Mutational analysis of a minibinder against a hemerythrin family protein

The target is a hemerythrin family protein from Syntrophales, or possibly one domain of it.

Target sequence: MAGIPHLQWSQSLSVRVDGIDAQHKKLFEITNHLIDVFEAGSGDFLTVISELVEYTTVHFHDEQMVMMNAKFPGLAPHTAEHDKFIAKVEEFLQAYGEGRSDTGSTMVVFLKDWLFAHTSGLDMEYAQFLAKNSAKTKAF

Starting minibinder sequence: MSEEKEKYYRRFKRIIERAKGISAEEKEKLVEKARRRLESFPDSSFDRWPAFAILLEIVEEMIEKANQ

Here is the predicted structure of the unmutated complex.
Amino acid sequence: MAGIPHLQWSQSLSVRVDGIDAQHKKLFEITNHLIDVFEAGSGDFLTVISELVEYTTVHFHDEQMVMMNAKFPGLAPHTAEHDKFIAKVEEFLQAYGEGRSDTGSTMVVFLKDWLFAHTSGLDMEYAQFLAKNSAKTKAF
Amino acid sequence: MSEEKEKYYRRFKRIIERAKGISAEEKEKLVEKARRRLESFPDSSFDRWPAFAILLEIVEEMIEKANQ
């Protein structure tokens, strides 16, 4: 069976907030572990999903605090995307528990793709906002 | 049960009832387990995280039963 590719963090994904960058790196590590246990057929699959979602929730809270403290105008729609992610995970777990075929692989691919798209796209919106405000301060 | 717990109970019941490879008798036991697990949490500490933990417990047991 063809392997699901691992996530690779790079400096281009940095949001220039050390704590958030560290959390993104950890989320990539947990997601790659999930891929490995899934492809091995390990009994740890649901346990690793629980770990990933718990850490993601801590991360989402911290990210929302960063956006709130910076007065980022996109906080509300960004928070809504976080809520949609959790709802989607619950939907996949429902299908997985019902025995629907390929739900496990679909869920793992979704988690991997969502995490990359979120860090490389949506998170860059507040990162660019933070950089602009710092540059404005320095210009005066 | 609180309104929030009742919402999750109805969701869990639907999930169990749709499960494949599990007898009607085992489904009824799982539905009762879901109810008891939801009621075991104080309303003041109940949010999406206890609910998610219960969902994982139920899903794990459903998969185990389906593989018997």

All structures and binding outcomes described here are computational predictions rather than measurements.

The first variant sets L55G against the starting design, which serves as the reference until a variant improves on it, and the predicted advantage in binding lies with the reference. The mutation removes a leucine side chain from helix 3 of the binder. Neither design can be placed reliably on the target, so contacts cannot explain the result, although glycine generally destabilizes a helix.

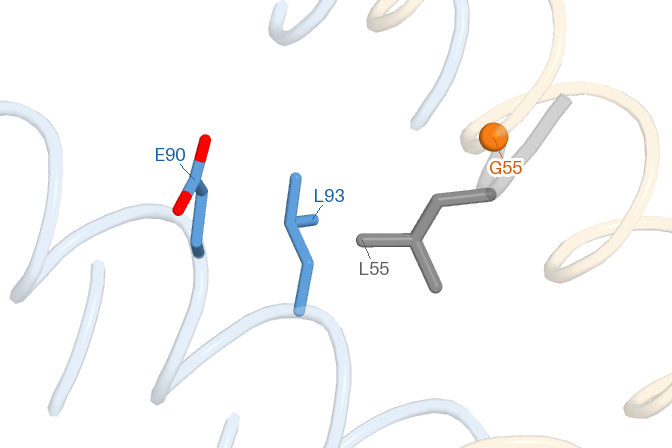
L55G is shown near target E90 and L93, with the old side chain in gray, the new residue in orange and target residues in blue. Dashes in these pictures mark polar contacts in a single prediction; a bond that most other predictions lack is treated as absent in the text.

A19M is expected to weaken binding. It puts a long, flexible side chain in place of a methyl group in the loop after binder helix 1. The binding mode is uncertain with either residue, which leaves the cause open.

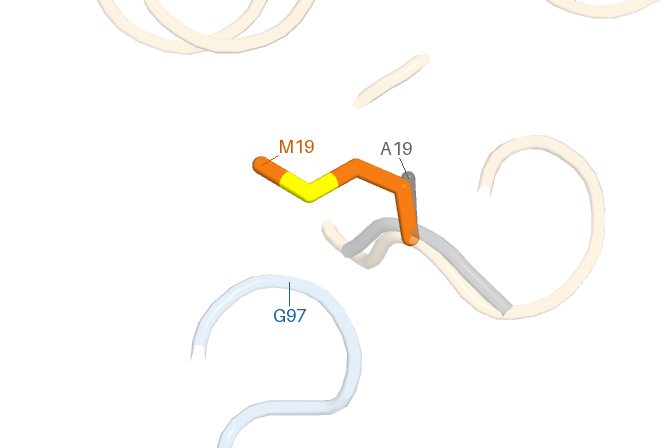
A19M is shown near target G97, with the old binder superimposed on the new pose.

For the binder in complex with the target, V59E is modelled as an affinity-reducing change. A small hydrophobic residue in helix 3 becomes a charged one, again without a dependable pose before or after. One possible reading is that the position prefers a nonpolar side chain, since a carboxylate is costly to remove from water.

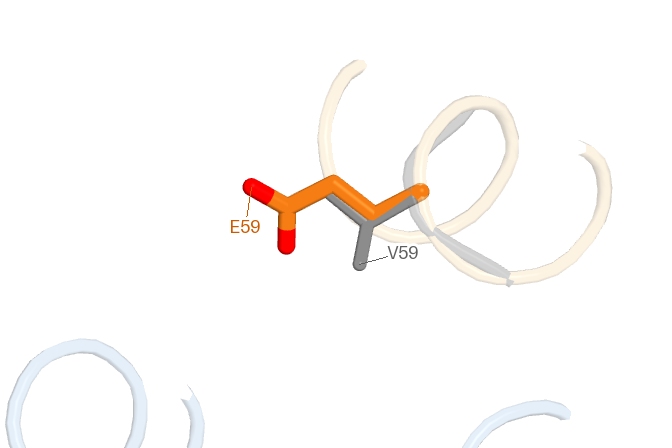
V59E is shown with the old binder overlaid on the new pose and no target residue close enough to draw.

Predicted affinity following R11Y/R18Y turns out lower. Two arginines in binder helix 1 give up their positive charges for aromatic rings. The complex remains poorly defined, and the effects of the two mutations cannot be separated.

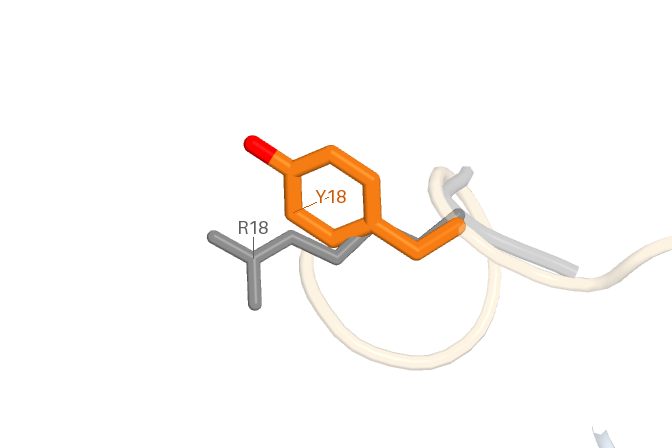
R18Y is shown with the old binder aligned to the new pose and no target residue within drawing range.

Between R48W and the reference, computed binding favors the reference. In binder helix 3, a flexible, charged side chain gives way to a rigid, bulky indole. Either the lost charge or the new shape could matter, but neither model is certain enough to tell.

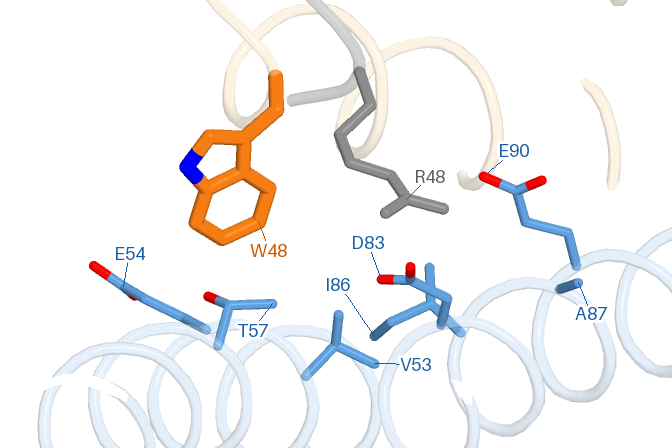
R48W is shown with target V53, E54, T57, D83, I86, A87 and E90.

L55G/V59A is expected to weaken binding. Both mutations strip hydrophobic bulk from binder helix 3, and no trustworthy interface emerges. Because L55G is already unfavorable alone, the result says little about V59A.

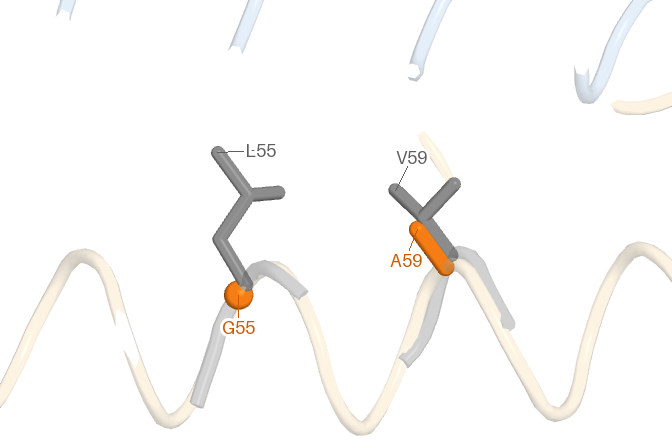
L55G/V59A is shown with the old binder superimposed on the new pose and no target residue near enough to include.

In the modelled complex, R11K/A19I is an affinity-reducing change. It keeps the positive charge at position 11 in binder helix 1 and adds a branched hydrophobic side chain to the following loop. The placement of the binder is still unresolved, so there are no contacts to interpret, and the starting design remains the reference.

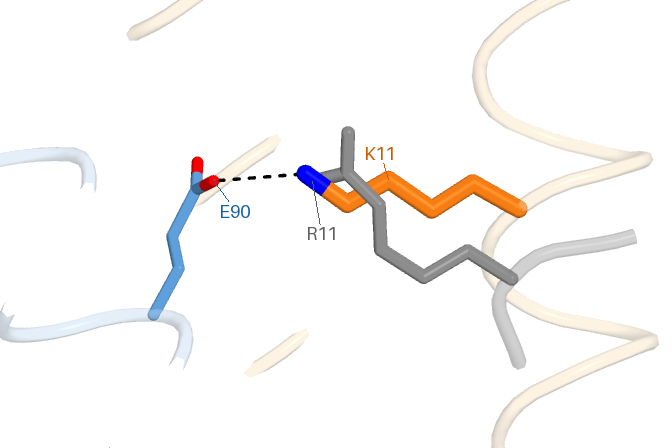
R11K is shown beside target E90.

Predicted affinity following F52L turns out higher. The binder now adopts a well-defined pose, in which L52 of helix 3 rests against V53, V89 and E90 on the target's helices. Leucine keeps the hydrophobic character of phenylalanine but is smaller and lacks the rigid ring, so it plausibly fits between these helices more easily. This is an inference, as there are no reliable contacts for binder F52 to compare. F52L is carried forward in the new reference.

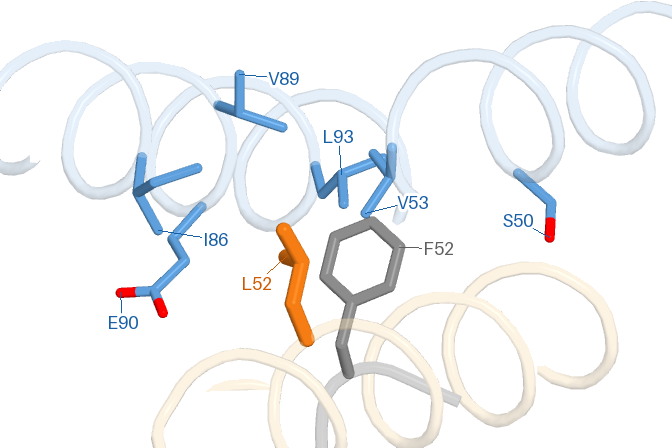
F52L is shown among target S50, V53, I86, V89, E90 and L93.

When Y8K/I15T is compared with this reference, a large predicted advantage goes to the variant. Both positions lie in binder helix 1. Y8 only grazes target E90, whereas K8 forms a salt bridge with it, and T15 keeps the packing against target Q94 that I15 provides. Elsewhere, binder R11 gains a hydrogen bond to target Q94, and binder L55 comes to lie against the same glutamine. A positive charge and a small polar side chain appear better matched to this acidic, polar surface than a ring and a hydrocarbon, although neither mutation can be credited individually. Both are carried forward.

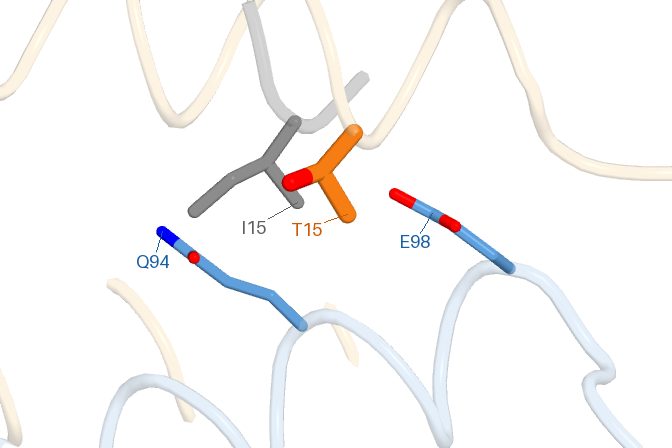
I15T is shown with target Q94 and E98.

K20R/V59P is expected to weaken binding greatly. In the reference, the binder's loop residue K20 makes marginal contact with target E98, and V59 in helix 3 sits against target G97. The variant no longer has a reliable pose. Proline is the likelier cause on chemical grounds, because it lacks the amide hydrogen needed for helical hydrogen bonding, but this pair alone cannot establish that.

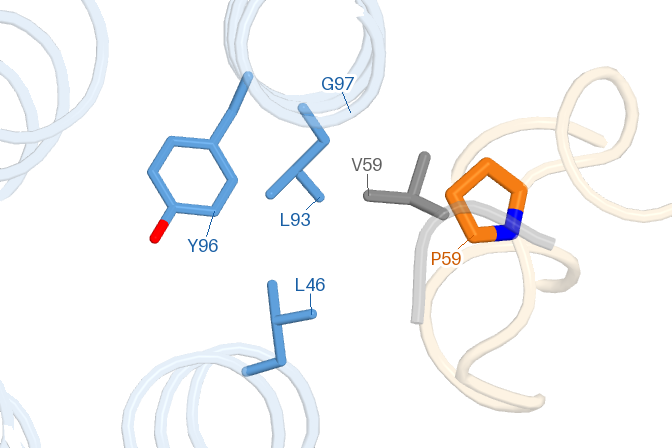
V59P is shown with target L46, L93, Y96 and G97.

For the bound complex, K20R alone is computed to be roughly affinity-neutral. The glancing contact with target E98 becomes a hydrogen bond between the two backbones, an interaction that does not require an arginine side chain. The tolerance of K20R points to V59P as the source of the preceding loss, probably through distortion of binder helix 3. The reference keeps K20.

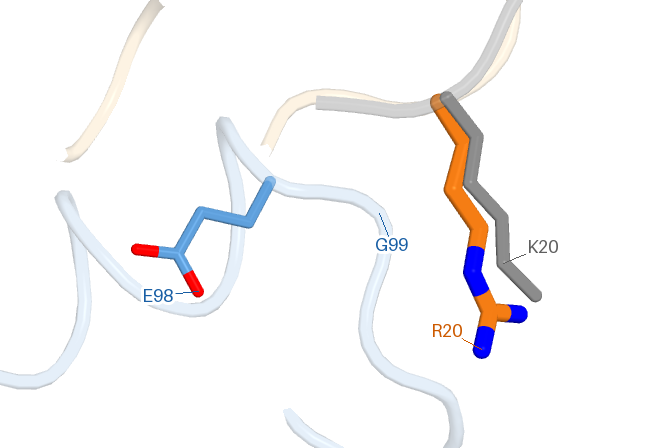
K20R is shown next to target E98 and G99.

Modelled affinity following F12Y turns out higher. F12, in binder helix 1, only brushes target E90 and Q94, whereas Y12 both packs against E90 and hydrogen bonds to it. Its neighbors also engage more closely: binder R11 gains a salt bridge with target E90 and packing against target Q94, and binder T15 gains a hydrogen bond to that glutamine. The added hydroxyl seems to give the ring a way to pair with the carboxylate, and may help organize the surrounding polar network. F12Y joins the reference.

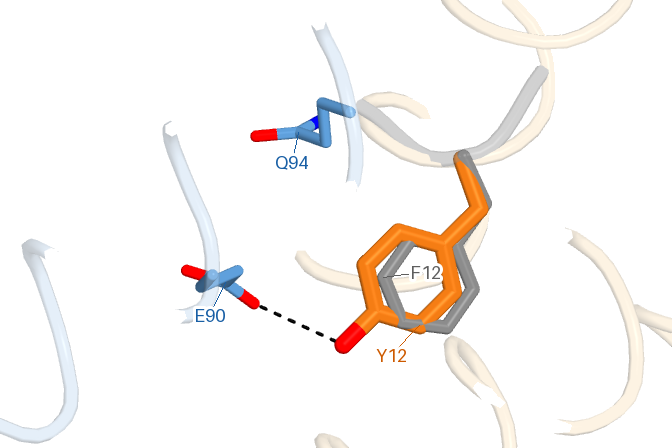
F12Y is shown with target E90 and Q94.

L56I/E60M against the reference is approximately a tie in predicted binding. In binder helix 3, L56 contacts target I49, S50, V53 and L93, and I56 retains all of these except I49. Binder E60 lies against target L46, while M60 reaches target T47 as well. A small loss may offset a small gain, or both mutations may simply be tolerated. Neither is retained.

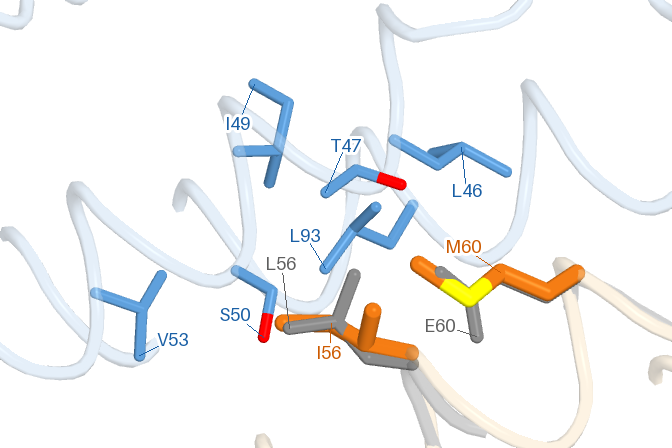
L56I/E60M is shown with target L46, T47, I49, S50, V53 and L93.

R48Y is expected to weaken binding. R48, in binder helix 3, lies along target D83 and I86, but tyrosine keeps only the contact with I86. Further along the helix, binder L56 also loses its packing against target V53. Arginine may suit this site because its aliphatic stem can cover the isoleucine while its charge complements the aspartate, even without a modelled salt bridge. That interpretation also fits the earlier result for R48W, another neutral aromatic replacement. The reference keeps R48.

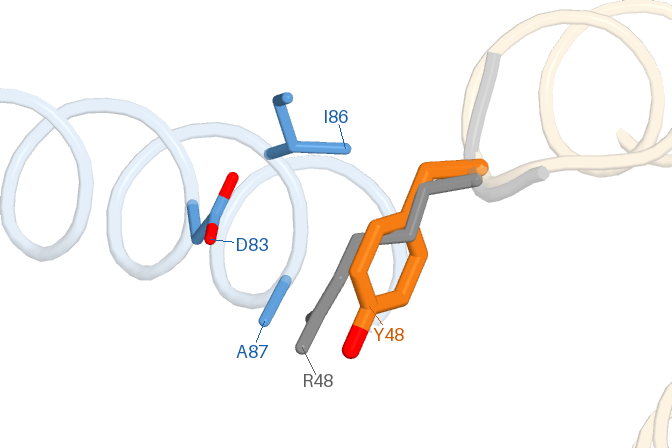
R48Y is shown near target D83, I86 and A87.

For the binder on its target, R11K/L52A is predicted to be a strongly affinity-reducing change. R11 in binder helix 1 packs against target E90 and Q94, forming a salt bridge with the first and a hydrogen bond with the second, whereas K11 scarcely reaches Q94. L52 in binder helix 3 contacts target V53, V89, E90 and L93, whereas A52 meets only target I86. New packing between binder K8 and target E90 does not compensate. Lysine presumably cannot span two partners as the broad guanidinium group does, and alanine is probably too small to fill the space left by leucine. The share of each mutation is unknown, and the reference is unchanged.

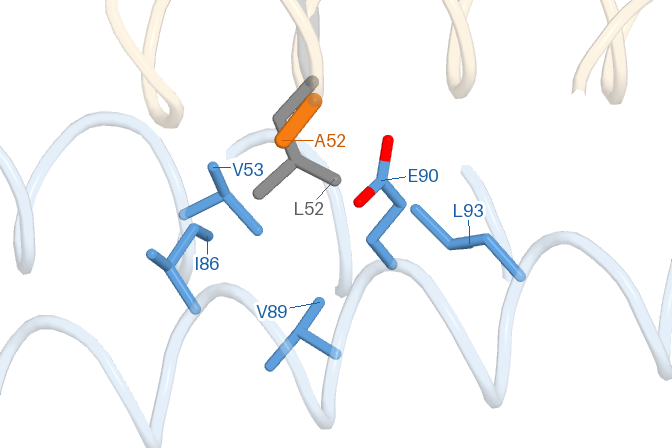
L52A is shown among target V53, I86, V89, E90 and L93.

Computed affinity following L55V/L56V turns out much lower. In binder helix 3, V55 still contacts target E90, L93 and Q94, as L55 does. V56, however, loses target I49 and retains only faint contact with target S50, V53 and L93. Binder R11 also loses its salt bridge with target E90, along with its hydrogen bond and packing at target Q94. The binder gains packing of K8 on target E90 and of Y12 on target Q94, plus a hydrogen bond from T15 to target E98, but these are insufficient. Valine is shorter than leucine and less favorable in a helix, so the pair may loosen the hydrophobic contact and shift helix 1 with it. Neither mutation is tested alone, and neither is kept.

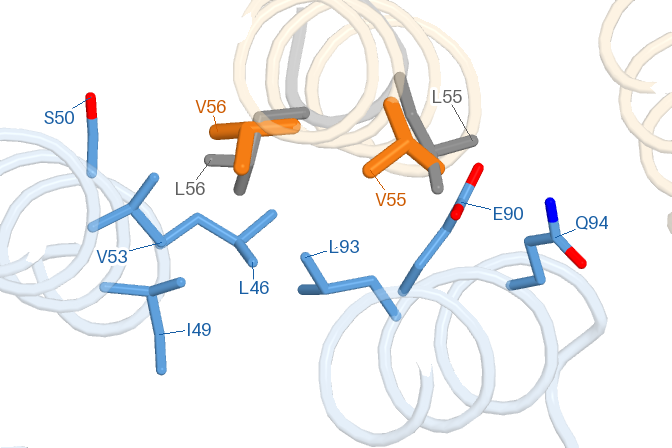
L55V/L56V is shown with target L46, I49, S50, V53, E90, L93 and Q94.

The best design overall is therefore Y8K/F12Y/I15T/F52L, which has a confidently modelled interface and is predicted to bind far better than the starting design.

Final sequence: MSEEKEKKYRRYKRTIERAKGISAEEKEKLVEKARRRLESFPDSSFDRWPALAILLEIVEEMIEKANQ

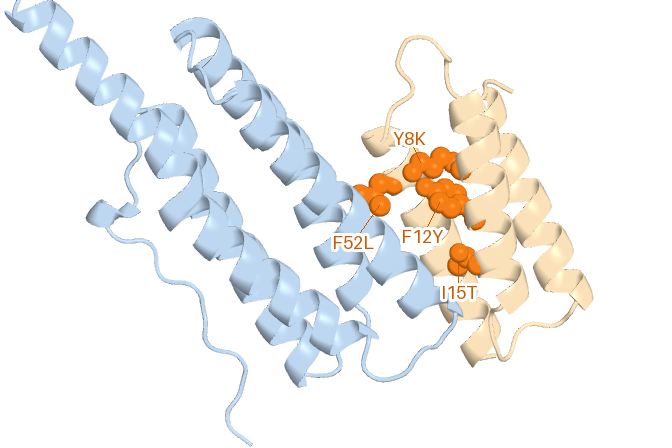
The whole final complex is shown with the target in pale blue, the binder in pale orange and the side chains that differ from the start as orange spheres.

Taken together, the predictions favor a binder that pairs a hydrophobic helix with a polar one. On binder helix 3, leucine is preferred to phenylalanine at position 52, where it meets target V53, V89, E90 and L93. Leucines at binder positions 55 and 56 extend this surface toward target Q94 and I49, respectively, and isoleucine at 56 is tolerated alongside E60M. Binder position 48 favors arginine beside target D83 and I86. Binder W49 covers target V53, T56, T57, F60 and I86, although no variant tests its importance. At the other end of the helix, binder V59 and M62 lie over target G97, binder E60 meets target L46, and binder I63 meets target Y96.

On helix 1, the predictions favor positive charges and hydrogen bond donors directed at target E90 and Q94. Binder K8 and Y12 engage the glutamate, T15 engages the glutamine, and R11 links the two. At the edge, binder K20 makes the backbone hydrogen bond to target E98 without any mutation, while binder R18 rests against the same residue despite the nearby like charge of target R100. The predictions disfavor aromatic residues at binder position 48, glycine at 55, glutamate or apparently proline at 59, and methionine at 19, though much of this evidence comes from uncertain poses. They also argue against replacing R11 or shortening the helix 3 leucines, with the qualification that the large losses involving these residues come from paired mutations.